Interviewer: The target is a D-lyxose ketol-isomerase from unclassified Planctomycetota, possibly just one domain of it. Its sequence is: MKRKGIVRSNADFYAPDGTFNQDAAKKAYYDLMAYHGYPPYDSLKEVLWVLDFAVGRFTDVGMGGVFWLNEWVEPGNYGYLGHEIFLLPGQMIPEHWHLKHENIPPKMEGWHCRYGETILFAEGEVSPDAETIIPASELKFTTCRNVQRVLPGQVGKLGKPEAPHFQVAGPEGAIVSEYASYHSMDALRFRNPDIKLG

The starting nanobody, numbered sequentially rather than by an antibody scheme, is: QVQLVESGGGLVQAGGSLRLSCAASGSNFRISNGGWYRQAPGKQRELVAAISSLGRIYYADSVKGRFTISRDNAKNTVYLQMNSLKPGDTAVYYCNLIGRVGAFFRSYWGQGTQVTVSS

The two are predicted to dock like this:
């Protein structure tokens, strides 16, 4: 994938000792927002978070996010998530799935592309050239090869509960609104065993 | 690390009042949801009251009109005001807070505080 727009070197996000530079990552996402014309809400200073999944390859595997809300409503087992996802050009959220956890059902998800392109990978029929989209550094930790390209104004969906999936931003990155059921960190599983959350 | 400090329990006569507090300490923890559970000897833990990030409030039927849950964001604290207490309210009361630290939503439980209502 030829990356354009907000392109950075992986070294820009790490100190010489390998420590992930969160301020550099946040700045890159602010630049991405400006590049696409995403509104610069004042609240972003307080709520934007960044994650390199502890694998040291932020430009290939990483994300920025905002949790606008993550409600678990008792009684009745209702829950819902409002989530903004920010991805630099060609950046991947690694392959993962969500299990049932206690009385919380497996997460169901929809992805509304606002800006750029998000490329959804799911189980199913192998799409032509699917592997050429996946960053080479994470390719060996992926199994999904059914591709749906989601352009601005389009919505992709998780096909069934617990299904493995991931997404890769297009050449100019992606800004995506996620509509989902309740997000349980305890339910989350990754294909790549090197990934750590927190 | 986030740690919860519960306070306000004790021994009180029937008809009396207590106010439970649950304060979260630690780094940049922000309470999203708060709740109070109770467990009497030989019984299952039950949800007593909850308050969501959007201000939705739940009370168990057994405490409606007598208990009030509230929060103070400046103090990172959730309260349970318990009025018109009955011997049946005797239990260990547990605070549960769900909140955000960076990219993560985490659930934390207090150690429990004994409430004993004498007749």
């Amino acid at each position: 994938m030829k990356r354009k727009g907000i392109v950075r070197s992986n070294a820009d996000f790490y100190a010489p000792d390998g420590t992930f530079n969160q301020d550099a990552a946040k700045k890159a996402y602010y630049d991405l927002m400006a590049y696409h014309g995403y509104p610069p809400y004042d609240s972003l200073k307080e709520v934007l978070w960044v994650l390199d999944f502890a694998v040291g390859r932020f430009t290939d595997v990483g994300m920025g996010g905002v949790f606008w809300l993550n409600e678990w409503v008792e009684p009745g087992n209702y829950g819902y998530l409002g989530h903004e996802i920010f991805l630099l050009p060609g950046q991947m959220i690694p392959e993962h799935w969500h299990l049932k956890h206690e009385n919380i059902p497996p997460k169901m998800e929809g992805w509304h592309c606002r800006y750029g392109e998000t490329i959804l990978f799911a189980e199913g029929e192998v799409s032509p050239d699917a592997e050429t989209i996946i960053p080479a550094s994470e390719l060996k930790f992926t199994t999904c090869r059914n591709v749906q390209r989601v352009l601005p104004g389009q919505v992709g969906k998780l096909g069934k509960p617990e299904a493995p999936h991931f997404q890769v931003a297009g050449p100019e990155g992606a800004i995506v609104s996620e509509y989902a059921s309740y997000h349980s960190m305890d339910a989350l599983r990754f294909r790549n065993p090197d990934i750590k959350l927190g | 690390q986030v740690q919860l400090v519960e306070s306000g329990g004790g021994l009180v006569q029937a008809g009396g009042s207590l106010r439970l507090s649950c304060a979260a300490s630690g780094s940049n923890f922000r309470i999203s949801n708060g709740g109070w559970y109770r467990q009497a000897p030989g019984k299952q833990r039950e949800l007593v009251a909850a308050i969501s990030s959007l201000g939705r409030i739940y009370y168990a039927d057994s405490v409606k009109g007598r208990f009030t849950i509230s929060r103070d964001n400046a103090k990172n604290t959730v309260y349970l005001q318990m009025n018109s207490l009955k011997p049946g309210d005797t239990a260990v009361y547990y605070c549960n807070l769900i909140g955000r630290v960076g990219a993560f939503f985490r659930s934390y439980w207090g150690q429990g505080t004994q409430v004993t209502v004498s007749s």

What is the site like?

Designer: It spans strands, loops and helices, mixing the target's hydrophobic W49, F67 and M185 with its acidic E71 and E74. Every structure and outcome here is computed, and none is measured.

Interviewer: What happens with A to Y at position 103, F to L at 104 and F to W at 105, in the binder's CDR3?

Designer: The candidate is predicted to improve binding and becomes the running best. Where alanine reaches only the target's W49, tyrosine also covers L51, F67 and M185. L104 keeps the old contacts, while W105 stays against F67 and N70 and adds a backbone hydrogen bond to M185. Fuller hydrophobic coverage may outweigh a lost hydrogen bond from the binder's S52 to E71.

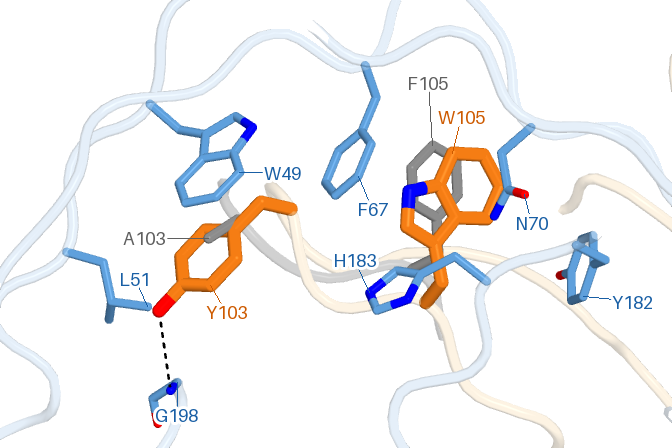
F to W at 105 and A to Y at 103 near the target's W49, L51, F67 and N70, with old side chains gray, new ones orange and target residues blue. Each close-up shows one of several predicted models, with close polar atoms joined by dashes; the description keeps to bonds found in a majority of the models.

Interviewer: And N to H at 33 in CDR1, S to R at 53 in CDR2, and Y to P at 103?

Designer: Predicted affinity falls. No reliable placement emerges, so the cause is unclear. The mutations disturb three contact points at once, including the binder's S53, whose small hydroxyl side chain suits its hydrogen bond to the target's E71.

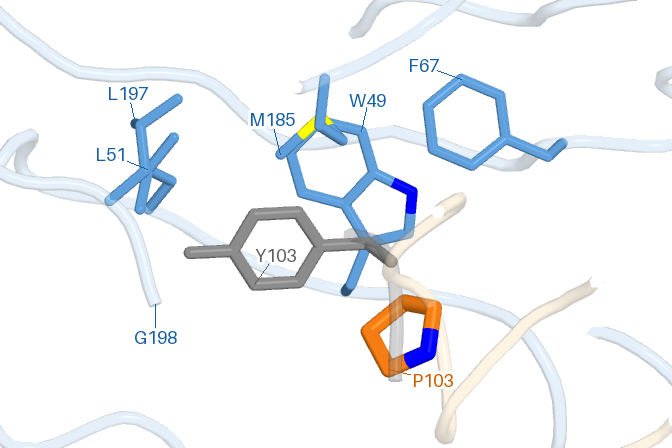
Y to P at 103 beside the target's W49, L51 and F67.

Interviewer: What about N to Y at 33, S to A at 52 and L to V at 104?

Designer: Computed binding holds about steady, so the running best stays. Y33 adds the target's E74 to the existing W72 contact, while the shorter V104 loses L197. Position 52 only grazes W72 either way.

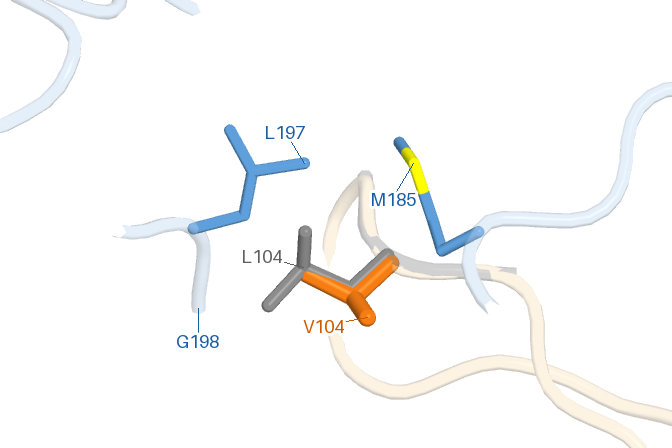
L to V at 104 near the target's M185, L197 and G198.

Interviewer: Y to P at 103 with R to K at 106?

Designer: That is predicted to impair binding. Proline retains only the target's W49, and lysine gives up arginine's contacts with M185 and D186. Nearby backbone hydrogen bonds to those two also disappear, suggesting that this end of CDR3 loosens.

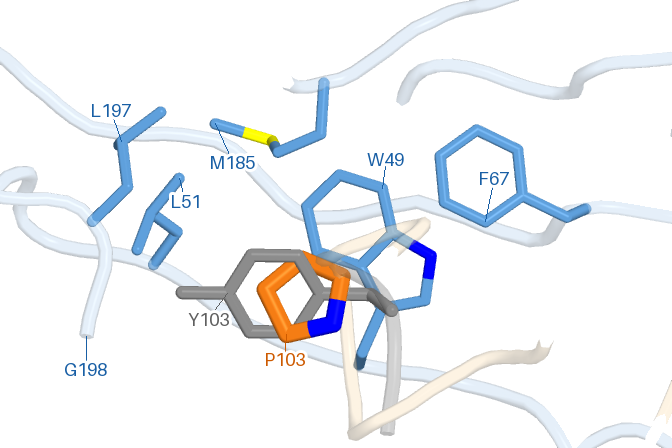
Y to P at 103 with the target's W49, L51, F67 and M185.

Interviewer: How about Y to L at 103, R to N at 106 and S to T at 107?

Designer: Computed binding goes down sharply, and the model cannot place the nanobody with confidence. The original residues all touch the target's M185 or D186, so changing them together may unseat the loop.

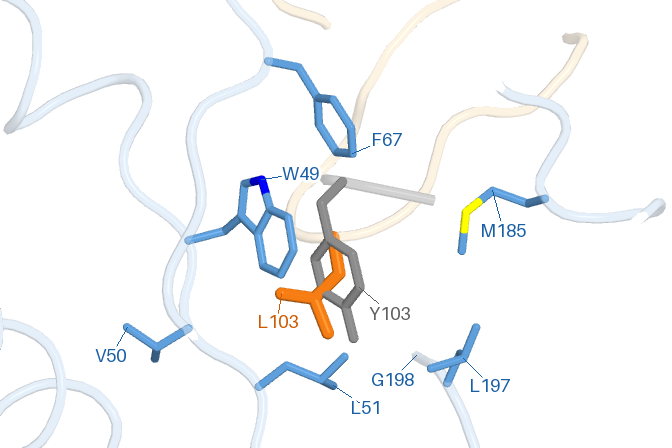
Y to L at 103 near the target's W49, L51 and F67.

Interviewer: And Y to I at 103, L to R at 104 and S to W at 107?

Designer: Predicted affinity falls steeply, again without a dependable pose. Arginine would bring charge to where leucine meets the target's nonpolar M185 and L197, though that is only one possible cause.

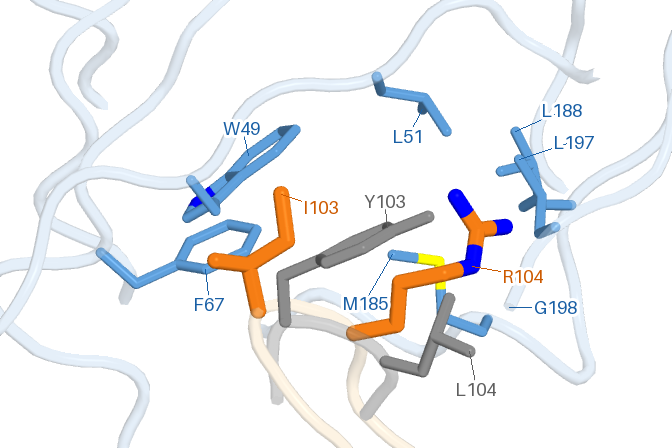
Y to I at 103 and L to R at 104, laid onto the earlier pose near the target's W49, M185 and L197.

Interviewer: What comes of R to P at 100 with Y to P at 103?

Designer: Computed binding goes up greatly, making this the running best. R100 has no lasting contact, and its replacement just brushes the target's F67. P103 keeps W49 and L51 but loses F67 and M185. The pose shifts: the binder's I31 meets F67, its N33 hydrogen-bonds to the backbone of N70, and its S52 regains E71. Proline restricts the backbone, so the pair may shape CDR3 to let the other loops settle. P103 also appears in weaker candidates, so context seems to matter.

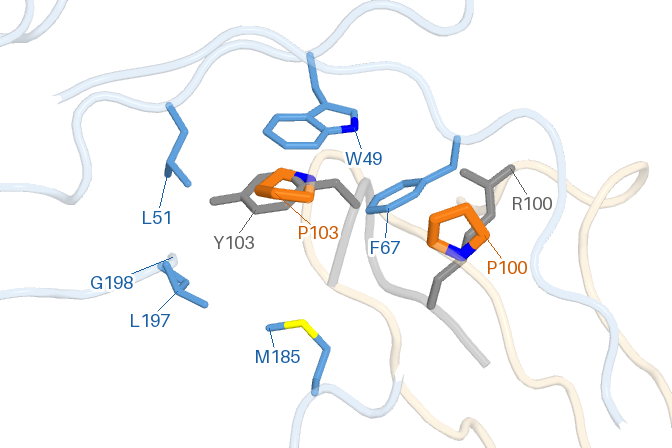
R to P at 100 and Y to P at 103 beside the target's W49, L51 and F67.

Interviewer: From there, I to L at 31, L to I at 104 and W to F at 105?

Designer: Predicted affinity falls. Positions 104 and 105 keep their partners, but where I31 lies against the target's F67, W68 and L69, leucine reaches only W68. Isoleucine's branching may fit that strand better.

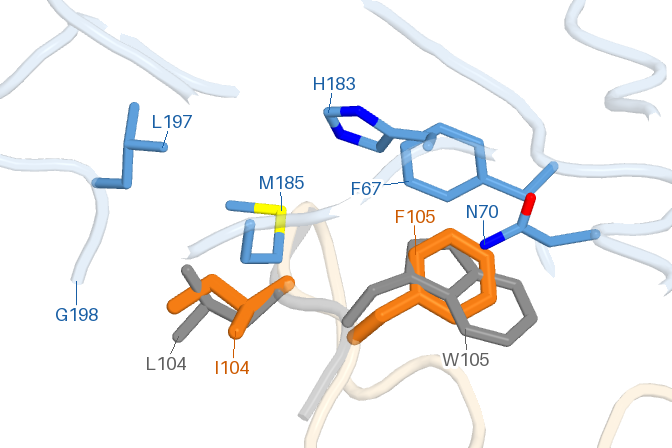
W to F at 105 and L to I at 104 near the target's F67, N70, H183 and L197.

Interviewer: What about Y to G at 58, P to L at 100 and G to D at 102?

Designer: The combination is predicted to impair binding. Glycine removes the ring resting on the target's E74. Yet L100 meets F67, D102 meets W49, and the binder's R56 gains a salt bridge to E71. The contacts alone explain little, and an altered CDR3 backbone is one possibility.

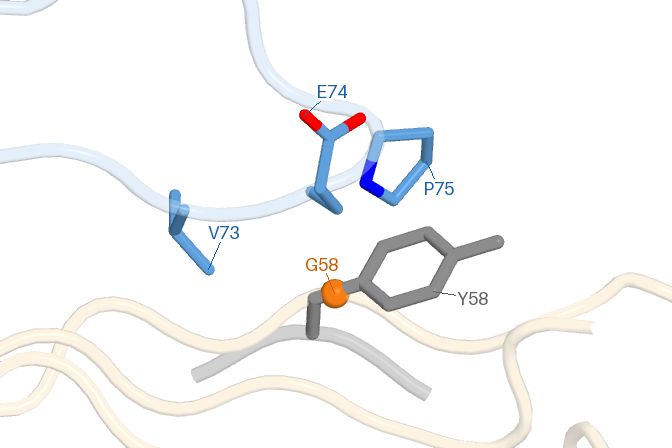
Y to G at 58 by the target's V73, E74 and P75.

Interviewer: R to G at 56, P to L at 100 and G to K at 102?

Designer: Computed binding goes down a long way, with no trustworthy pose. The original residues touch the target only lightly, which hints that the proline and glycine matter more for loop shape.

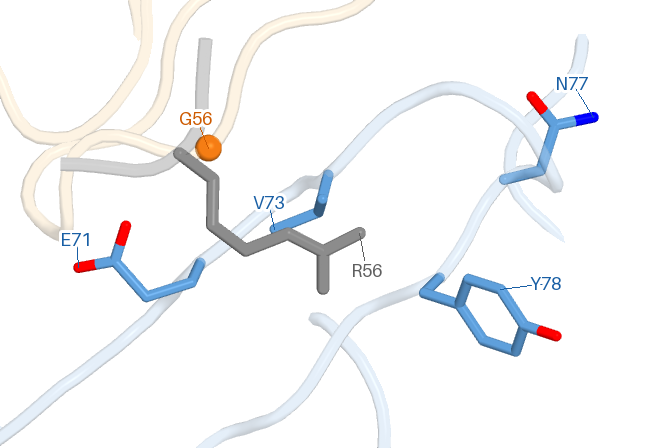
R to G at 56 near the target's E71, V73 and Y78.

Interviewer: And I to M at 31, L to V at 54 and L to M at 104?

Designer: Predicted affinity falls markedly. M31 loses the target's F67 and L69, and V54 scarcely reaches E71, giving up leucine's packing and backbone hydrogen bond. M104 adds M185, apparently too little compensation.

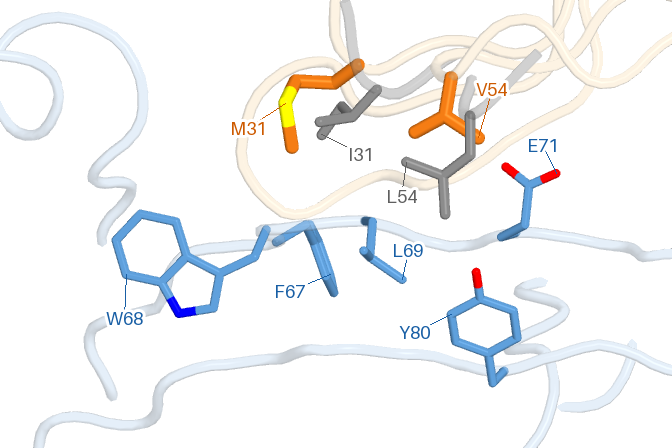
I to M at 31 and L to V at 54 along the target's F67, W68, L69 and E71.

Interviewer: How do N to D at 33, Y to N at 58 and L to Y at 104 fare?

Designer: They are predicted to impair binding severely, and the placement is uncertain. Aspartate lacks the amide with which N33 can donate a hydrogen bond to the target's N70 backbone, and it adds negative charge near E71. The other mutations may also contribute.

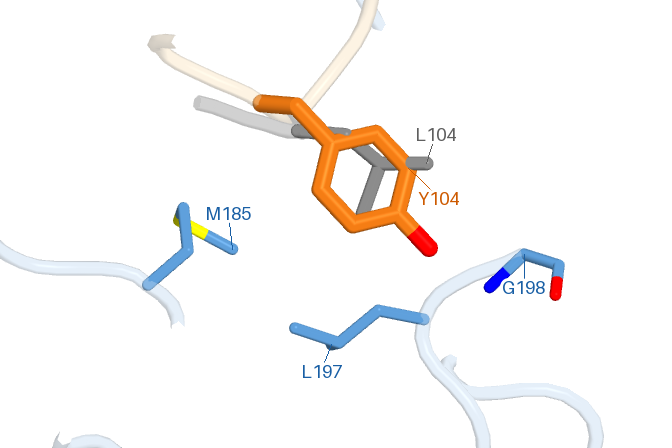
L to Y at 104 beside the target's M185, L197 and G198.

Interviewer: Y to F at 58 with L to V at 104?

Designer: Predicted affinity is essentially unchanged, and the running best stands. F58 lets go of the target's E74, while V104 touches M185 as well as L197. Either both are tolerated or their effects cancel.

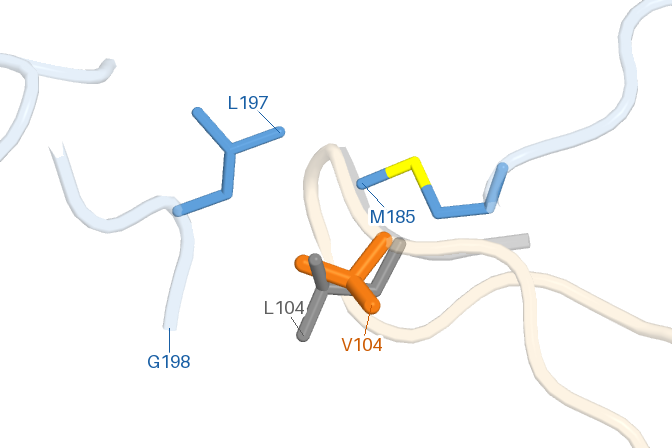
L to V at 104 with the target's M185, L197 and G198.

Interviewer: What about N to D at 28, S to V at 52 and I to M at 98?

Designer: Computed binding goes down heavily. Positions 28 and 98 are peripheral, but valine cannot make serine's hydrogen bond to the target's E71. The pose shifts, and the binder's S53 loses E71 too, while its I31 leaves F67. New hydrogen bonds elsewhere do not appear to compensate.

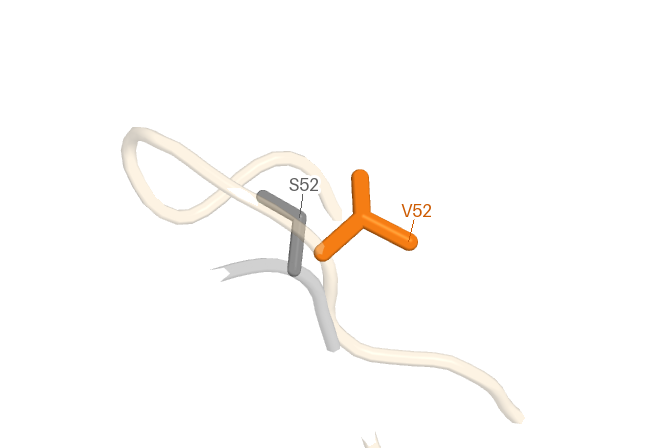
S to V at 52, with the old binder laid onto the new pose and no target residue close enough to draw.

Interviewer: I to F at 31 with S to T at 53?

Designer: Predicted affinity falls. F31 trades the target's F67, W68 and L69 for V47. T53 keeps a hydroxyl but loses the hydrogen bond to E71, as does the binder's L54 backbone. Both positions may be too snug for extra bulk.

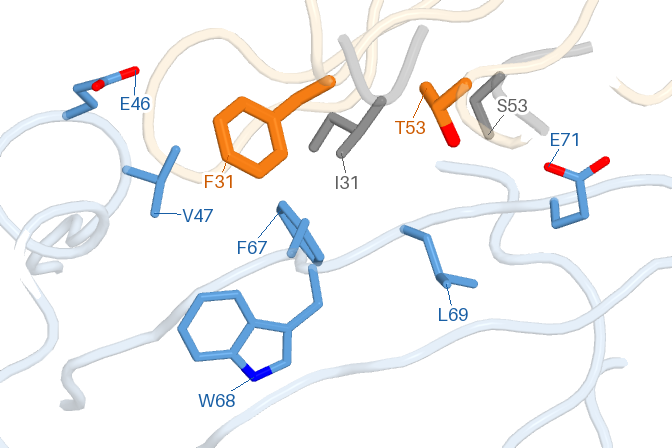
I to F at 31 and S to T at 53 near the target's V47, F67, L69 and E71.

Interviewer: And S to A at 52 with L to I at 54?

Designer: This pair is predicted to impair binding greatly. I54 still touches the target's E71, but both positions lose their hydrogen bonds to it. Alanine at 52 may be tolerated in the earlier pose because serine makes no such bond there.

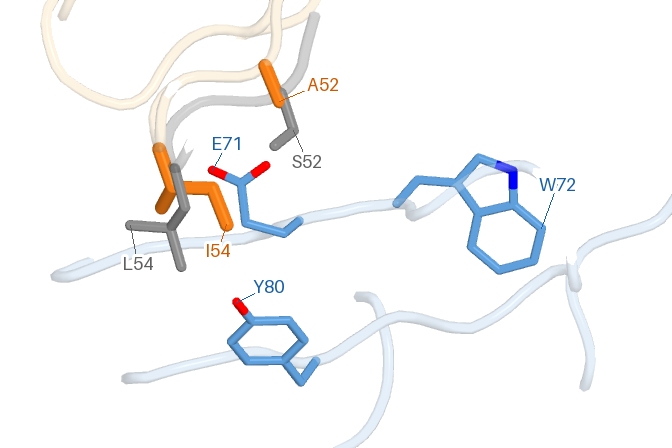
S to A at 52 and L to I at 54 near the target's E71, W72 and Y80.

Interviewer: Y to H at 58, I to T at 98 and G to R at 102?

Designer: Computed binding goes down drastically, leaving no credible pose to inspect. Arginine may fit poorly where glycine skims the target's W49 and F67, but nothing isolates it.

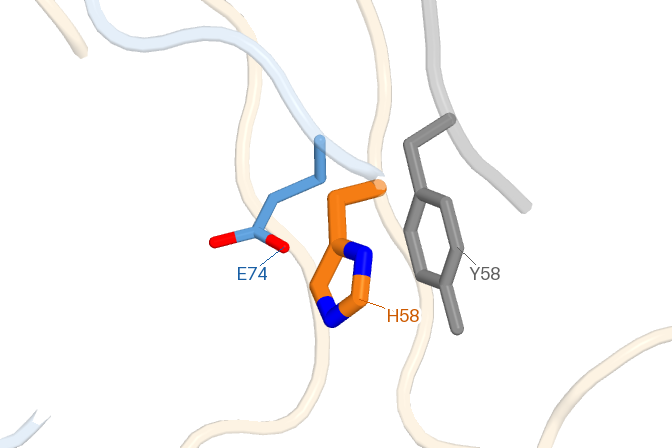
Y to H at 58 beside the target's E74.

Interviewer: What about I to L at 31, I to T at 57 and W to F at 105?

Designer: Predicted affinity falls. L31 again keeps only the target's W68, and the smaller F105 ring loses H183. T57 adds just a glancing contact with V73, so thinner packing is a plausible cause.

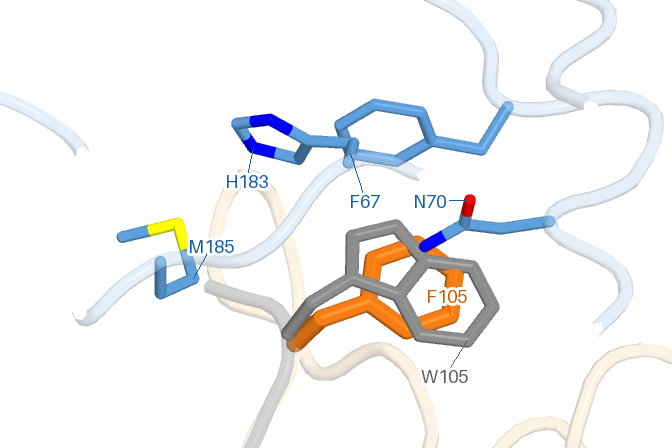
W to F at 105 with the target's F67, N70, H183 and M185.

Interviewer: Which design comes out best overall?

Designer: The one carrying P100, P103, L104 and W105. Its predicted affinity is far above the start's, with moderate confidence in the interface. Its sequence is: QVQLVESGGGLVQAGGSLRLSCAASGSNFRISNGGWYRQAPGKQRELVAAISSLGRIYYADSVKGRFTISRDNAKNTVYLQMNSLKPGDTAVYYCNLIGPVGPLWRSYWGQGTQVTVSS

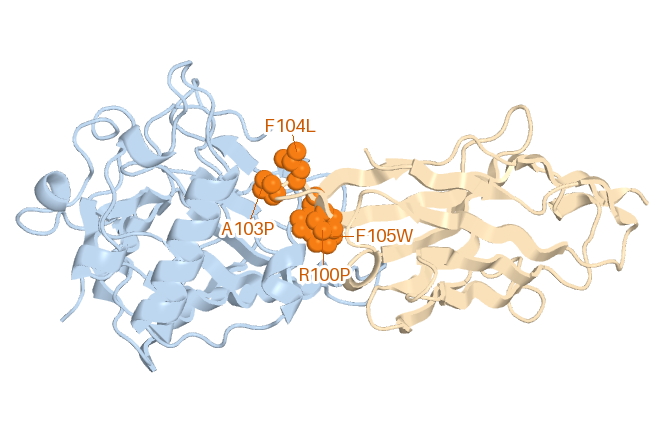
The final complex, with the target pale blue, the binder pale orange and side chains that differ from the start as orange spheres.

Interviewer: What does this target want from a binder?

Designer: The predictions favor hydrophobic coverage around the target's F67 beside hydrogen bonding to its E71. On the binder, that means isoleucine at 31 along F67 to L69, asparagine at 33 for the N70 backbone, and small serines at 52 and 53 with leucine at 54 around E71. In CDR3 they favor paired prolines at 100 and 103, glycine at 102, leucine or valine at 104 near L197, and tryptophan at 105 across F67, N70 and H183. Tyrosine or phenylalanine appears acceptable at 58. They disfavor losing the E71 hydrogen bonds, reshaping position 31, and putting charge at 102 or 104, though each preference is inferred from mutations made in combination.